# Substitutions in a minibinder against UPF0102 protein GYA21_03485

The surface covered by the binder joined a helix, a strand and neighbouring loops of UPF0102 protein GYA21_03485, from Myxococcia. It mixed nonpolar side chains with charged ones. The binder was a helical miniprotein of 68 residues. All structures and effects on binding described here were estimated by computation, and none was measured.

Target sequence: MSDSDPRHLFGHEAEERAAAFLTEQGYRILERNLRTRLGEVDIVAMDGDTLVFVEVRSRRDASAVHPAATVNRRKQRQVVRVAMLYCQKHTVRDTMIRFDVVAVLGERGPIELIRNAFEAGR

Starting binder sequence: GEEEERQREIREKREFIRFLLMLIRATIRHIIRSARAGDPAATRQFTRQLRNARSALRETIRELRALL

A model of the two together, with the target as the first chain:
Amino acid sequence: MSDSDPRHLFGHEAEERAAAFLTEQGYRILERNLRTRLGEVDIVAMDGDTLVFVEVRSRRDASAVHPAATVNRRKQRQVVRVAMLYCQKHTVRDTMIRFDVVAVLGERGPIELIRNAFEAGR
Amino acid sequence: GEEEERQREIREKREFIRFLLMLIRATIRHIIRSARAGDPAATRQFTRQLRNARSALRETIRELRALL
Repeated sequence: MSDSDPRHLFGHEAEERAAAFLTEQGYRILERNLRTRLGEVDIVAMDGDTLVFVEVRSRRDASAVHPAATVNRRKQRQVVRVAMLYCQKHTVRDTMIRFDVVAVLGERGPIELIRNAFEAGR
Repeated sequence: GEEEERQREIREKREFIRFLLMLIRATIRHIIRSARAGDPAATRQFTRQLRNARSALRETIRELRALL
């Protein structure tokens, strides 16, 4: 039931904070922790008429590497494939797609939204 | 085996081509909207996105042909 591993608690809390933050920014959350045969994405949401796939990245302590930089090309390709499957399953047509990153900088630190952090074609 | 993997890759690339075509169509629509709204920054962003999607489409078609 509950997971007392601090790493899992911090990551889960970061995802909860990100979802709340996106709602405050006007996003409408559609899915959380979407898992498919081709991979996972943390949040699927609408931002107006745009369907957005969001990766949440966090770091517990200060670091030289910004959390958003940890969304490497392999992860980007995975999220794009998840978006493909999602659009197929839900018969999404004529909808703008966007990929965002939410960086949670410490347990109680600031949240940074990076809109259009990567694209399907890169 | 190897043939089953090849067929799976073919199916996945065909599905990705359809996805890229949908993205291209939607992006073109947004270019038109942003141009009509007088928003050159958005128009430049969407134009960049269109080029990247078209490049991905060409690459995916090339990869598919190599599997056929």

The target's helix presented Val80, Met84 and Cys87, and its strand presented Ile97. One loop carried Arg93, Asp94, Thr95 and Met96, and another carried Glu119, Ala120 and Gly121. The binder's first helix lay across the target's helix, strand and Asp94 loop, while its second reached Met96 and the Glu119 loop. Each variant carried one substitution and was compared with the baseline, the best design up to that point.

## Arg25Gln

Arg25Gln was predicted to be harmless. In the binder's first helix, Arg25 had formed a salt bridge with the target's Asp94, whereas the neutral glutamine made no lasting contact. Binder Thr27 meanwhile reached target Met96. The salt bridge appeared dispensable, but with nothing gained, the baseline stood.

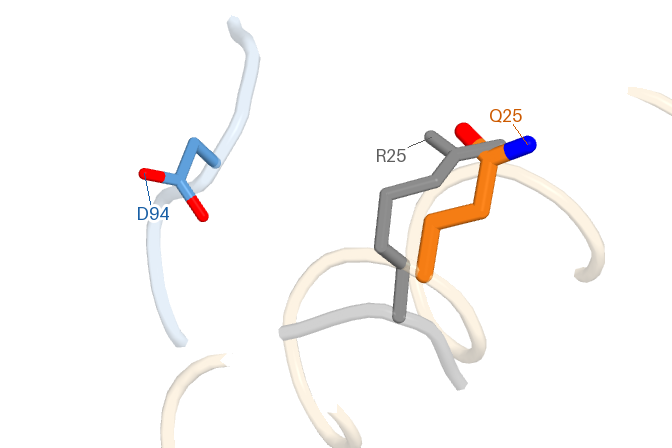
Arg25Gln beside target Asp94, with the old side chain in gray, the new one in orange and the target's residues in blue. Here and below, any dashes link polar atoms that lie close in one sampled model; some don't hold up in repeat predictions, and the text doesn't count them.

## Phe16Ile

Phe16Ile made a far poorer predicted binder. The phenylalanine, in the first helix, had rested against Val80 and Met84 of the target's helix. Isoleucine only grazed target Arg81 and Met84, although binder Glu15 gained contact with Met84. The shorter, branched side chain probably could not cover the nonpolar surface reached by the ring, and Phe16 was retained.

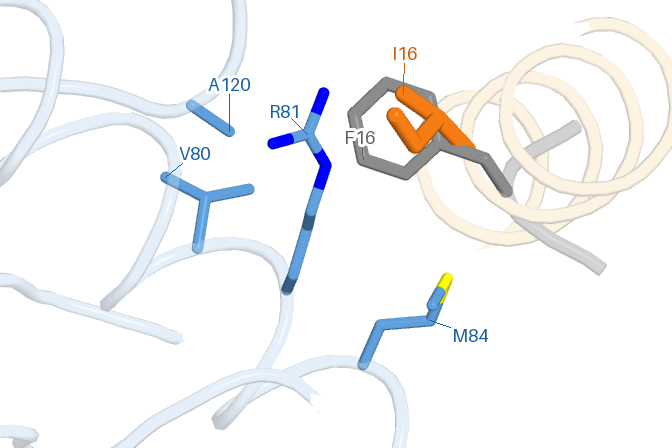
Phe16Ile with target Val80, Arg81, Met84 and Ala120.

## Gln49Asn

Predicted affinity was essentially unchanged by Gln49Asn, in the second helix. Glutamine had lain against target Glu119, while the shorter asparagine merely brushed Glu119 and Met96. Binder Gln45 gained a hydrogen bond to Glu119, which may have compensated. The substitution was not adopted.

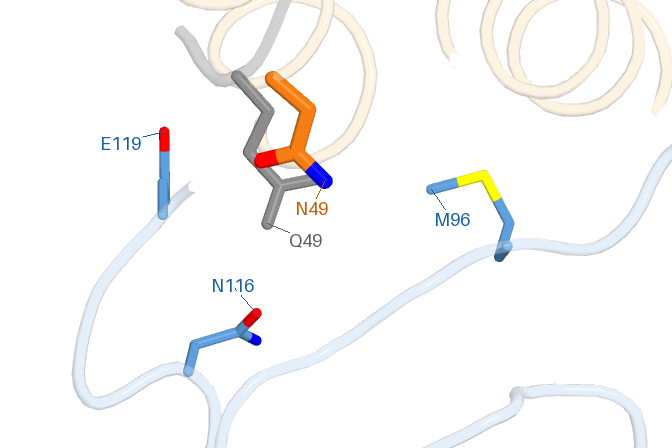
Gln49Asn with target Met96, Asn116 and Glu119.

## Leu23Gln

Leu23Gln ranked better. Leucine, in the first helix, had leaned on target Ile97. Glutamine kept that contact and added hydrogen bonds to the backbone of Thr95 and Ile97, as an amide can and a hydrocarbon cannot.

The surrounding contacts also shifted. Binder Phe16 gained target Ala120 and Gly121, binder Phe19 left Ala83 and Cys87 for Ile97, and binder Ala56 lost Gly121. The improvement could therefore have come from the polar bonds, the altered fit or the loss of an ill-suited leucine. This variant became the baseline.

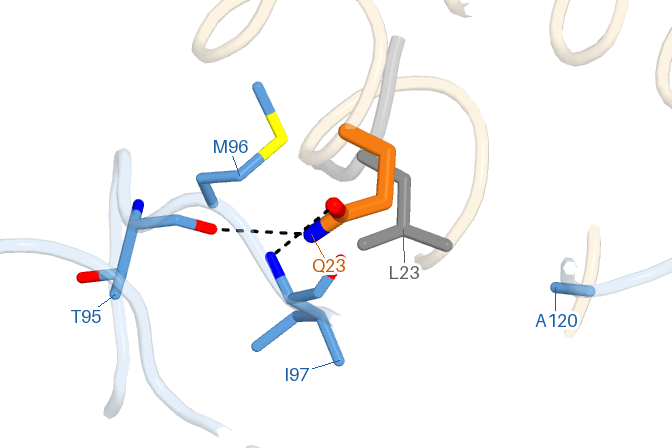
Leu23Gln with target Thr95, Met96, Ile97 and Ala120.

## Arg48Asp

With Arg48Asp, the design ranked about where it had before. The arginine, in the second helix, had only skimmed target Glu119, and aspartate made no persistent contact. Even a charge reversal was tolerated, presumably because the position lay at the margin of the interface. The baseline kept Arg48.

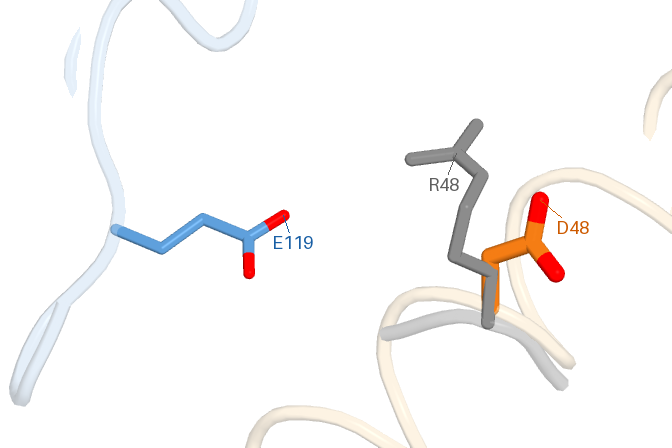
Arg48Asp near target Glu119.

## Ala26Val

Predicted affinity was higher with Ala26Val. In the baseline, this first-helix alanine touched target Thr95 and Met96. Valine held both and extended to Asp94, while binder Thr27 lost its contact with Met96. The added methyl groups probably filled a small space against the loop. Val26 was carried forward with Gln23.

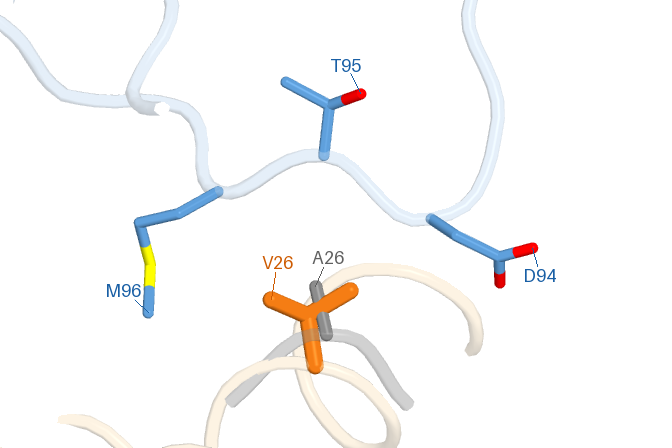
Ala26Val against target Asp94, Thr95 and Met96.

## Glu15Leu

Glu15Leu was a neutral substitution in the predictions. The first-helix glutamate had made glancing contact with target Met84 and Gln88, and leucine settled firmly against both. Binder Phe16 also gained target Val80, and Phe19 gained Cys87. The contacts did not explain why this fuller packing brought no benefit, and the baseline was unchanged.

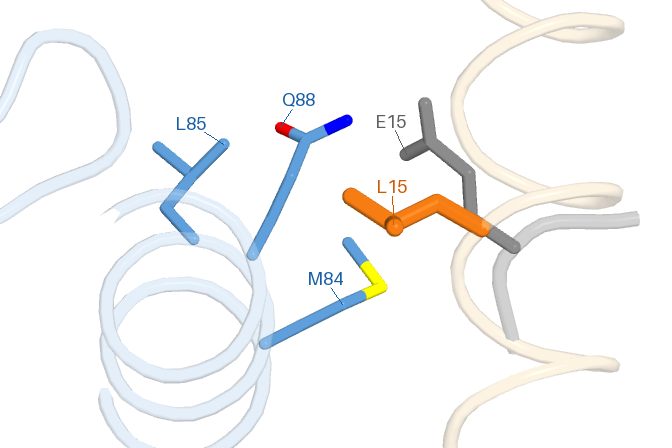
Glu15Leu with target Met84, Leu85 and Gln88.

## Gln45Arg

The Gln45Arg variant ranked level with the baseline. Glutamine, in the second helix, had just reached target Asn116, and arginine found no stable partner. The lost contact was probably too light to matter, and the new positive charge went unpaired. Gln45 stayed.

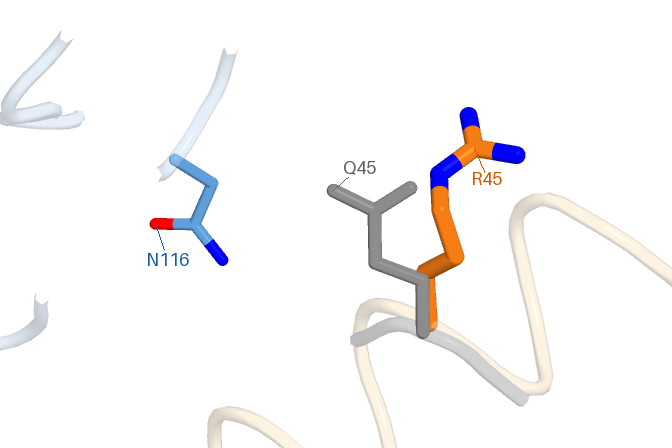
Gln45Arg near target Asn116.

## Phe46Tyr

Phe46Tyr was neither a better nor a poorer predicted binder. Both rings lay against target Met96 from the second helix. Aromatic rings pair well with methionine, and the added hydroxyl apparently neither disturbed this pairing nor supplemented it. The baseline kept phenylalanine.

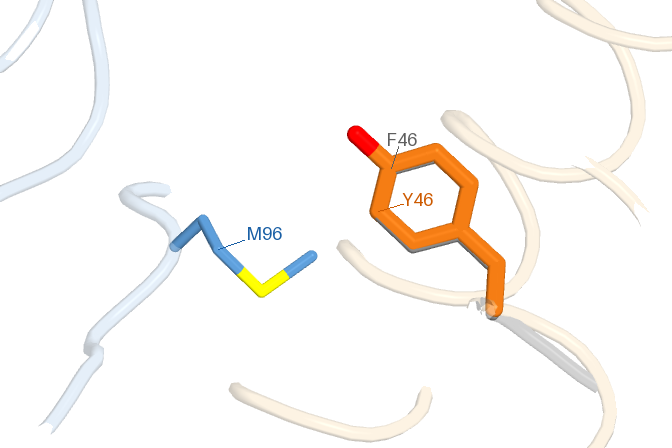
Phe46Tyr against target Met96.

## Leu20Tyr

Leu20Tyr was predicted to be harmful. The first-helix leucine had no regular contact with the target, whereas tyrosine reached Ala120 and hydrogen-bonded to the backbone of Gly121. However, binder Phe16 lost Ala120 and met target Arg81, while binder Glu15 gained Met84. The tyrosine may have crowded Phe16 out of a favourable position, at a cost greater than its own contribution. It was discarded.

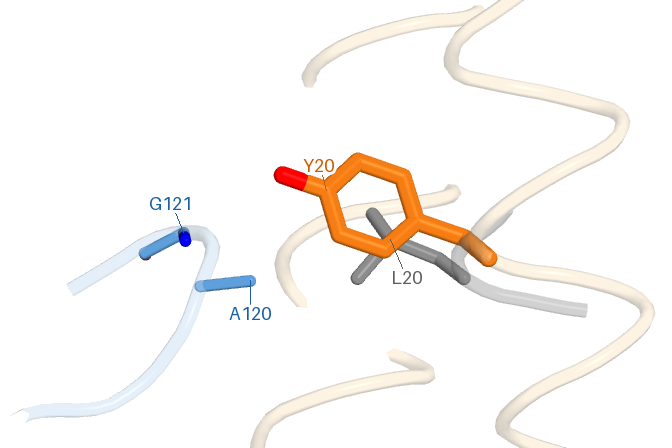
Leu20Tyr with target Ala120 and Gly121.

## Ile28Thr

Ile28Thr ranked worse. Neither side chain at this first-helix position made sustained contact with the target, and the only gain was binder Thr27 touching target Met96, so the interface did not explain the result. A smaller, more polar residue may have weakened the binder's own fold. Ile28 was retained.

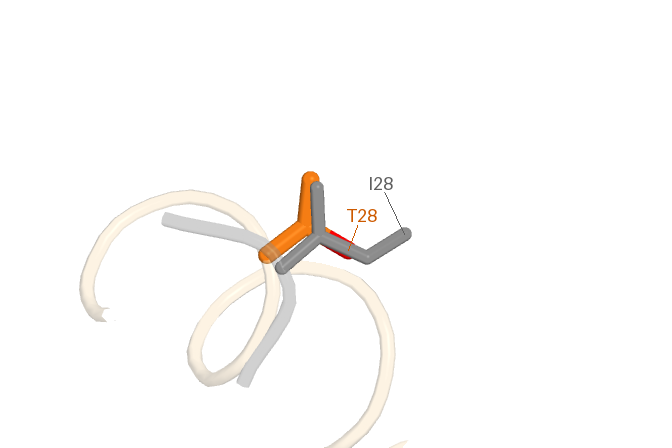
Ile28Thr, with no target residue near enough to be drawn.

## Gln23Ile

Gln23Ile left predicted affinity about the same. Glutamine's hydrogen bonds to the backbone of target Thr95 and Ile97 disappeared, as did its packing with Ile97, and isoleucine only brushed Ala120. Binder Phe16 exchanged target Ala120 for Val80, Phe19 exchanged Ile97 for Ala83, and binder Glu12 formed a salt bridge with target Arg37.

The hydrogen bonds were thus not essential, at least with Val26 present, perhaps because the alternative contacts made up for them. Gln23 remained in the baseline.

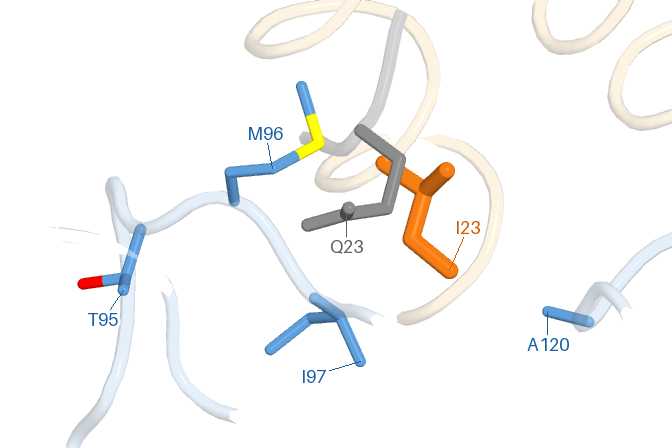
Gln23Ile with target Thr95, Met96, Ile97 and Ala120.

## Phe19Lys

Predicted affinity was far lower with Phe19Lys. The phenylalanine, in the first helix, had bridged target Met84 and Ile97. The lysine variant could not be placed reliably on the target, so its contacts were unknown. A flexible, charged side chain was probably a poor match for this nonpolar site, and the variant was dropped.

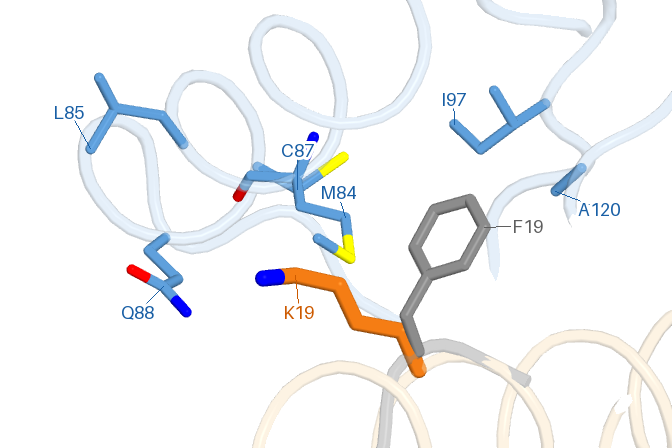
Phe19Lys laid onto the baseline's pose, with target residues including Met84, Cys87 and Ile97.

## Val26Ile

Val26Ile gave a poorer predicted binder. Isoleucine touched the same target residues as valine, Asp94, Thr95 and Met96, but the salt bridge from binder Arg25 to Asp94 was lost. Since Arg25Gln had been tolerated earlier, that loss was unlikely to be the whole cause. More plausibly, the space accommodated valine but was tight for anything longer. Val26 stayed.

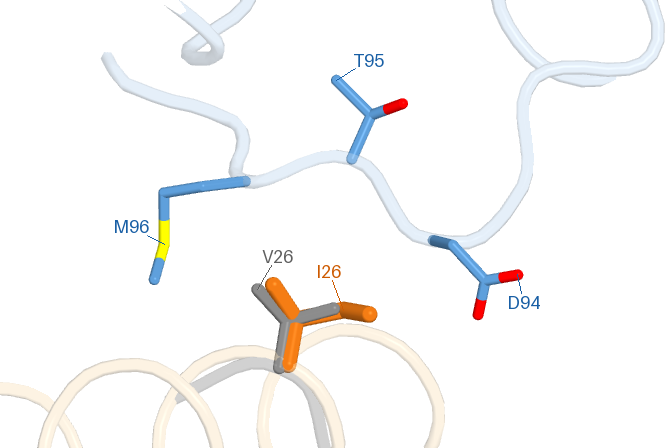
Val26Ile against target Asp94, Thr95 and Met96.

## Phe19Met

Phe19Met ranked worse than the baseline. Methionine preserved the contacts with target Met84 and Ile97. Binder Glu12 and Glu15 also gained Met84, and Glu12 formed a salt bridge with target Arg37. Nonpolar character alone seemed insufficient, perhaps because a flexible chain filled the site less well than a flat, rigid ring. The substitution was not kept.

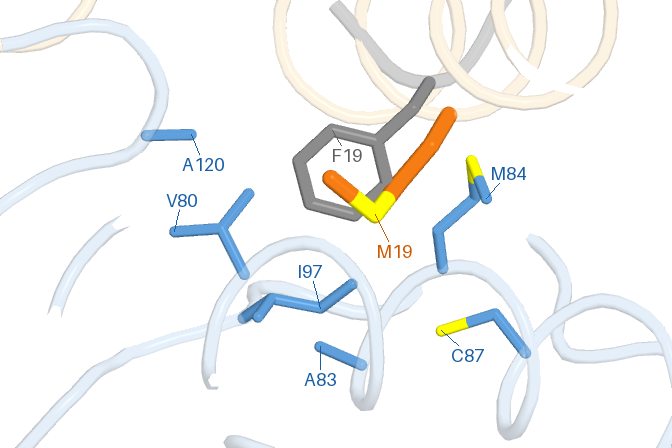
Phe19Met with target residues including Met84, Cys87 and Ile97.

## Phe19Trp

Phe19Trp was predicted to be very harmful. Tryptophan retained target Met84 and Ile97 and reached further, to Phe99 and Ala120. Elsewhere, binder Thr27 gained target Met96 and binder Arg25 lost its salt bridge with Asp94. The larger ring system may have pushed the helix out of its preferred seat despite touching more of the target. Phe19 was retained.

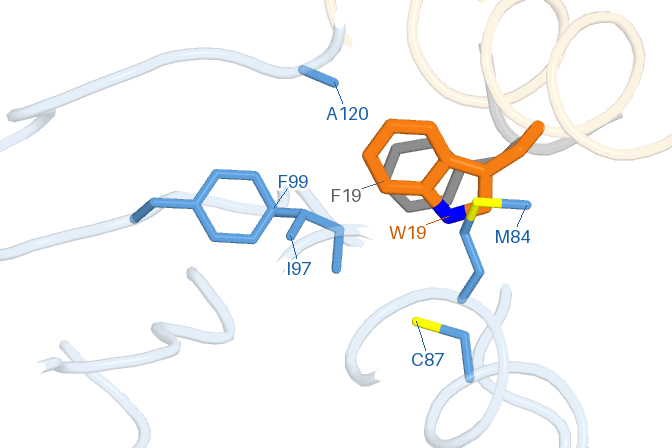
Phe19Trp with target Met84, Cys87, Ile97, Phe99 and Ala120.

## Phe16Gln

Phe16Gln lowered predicted affinity. The baseline's phenylalanine spanned target Met84, Ala120 and Gly121, whereas glutamine touched only Met84. As with isoleucine, the replacement apparently lacked the breadth of the ring, and the baseline stood.

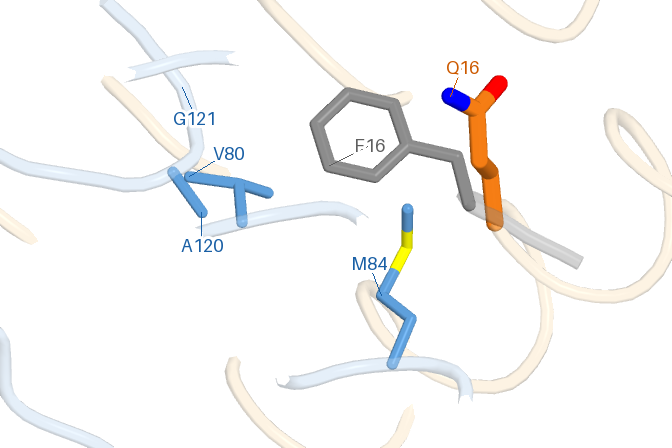
Phe16Gln with target Val80, Met84, Ala120 and Gly121.

## The final design

The best design combined Leu23Gln and Ala26Val. It ranked far better than the starting design, and its interface was predicted with confidence.

Final binder sequence: GEEEERQREIREKREFIRFLLMQIRVTIRHIIRSARAGDPAATRQFTRQLRNARSALRETIRELRALL

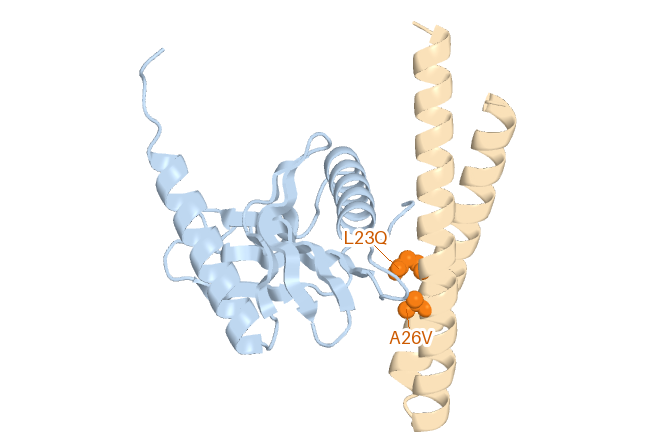
The final complex, with the target in pale blue, the binder in pale orange and the side chains that differ from the start as orange spheres.

## What the target wants from a binder

The predictions favoured phenylalanine at binder positions 16 and 19, flanking target Met84. Phe16 also covered Ala120 and Gly121, and Phe19 reached Ile97. Every replacement tried at either position ranked worse, including tryptophan at 19.

Along the target's Asp94 loop, valine at binder position 26 was preferred to both alanine and isoleucine. At position 23, glutamine bonding to the target's backbone was preferred to leucine, although isoleucine later did about as well. Either phenylalanine or tyrosine at position 46 suited target Met96. Binder Met22, His30, Asn52 and Ala56 also contacted the target, but their preferences were not tested.

Binder positions 15, 25, 45, 48 and 49 tolerated the substitutions tried without predicted gain. The predictions argued against charge or extra bulk at 19, a tyrosine at 20 beside Phe16, and threonine in place of Ile28. Overall, they favoured side chains closely fitted to the central nonpolar surface over those that simply touched more of the target.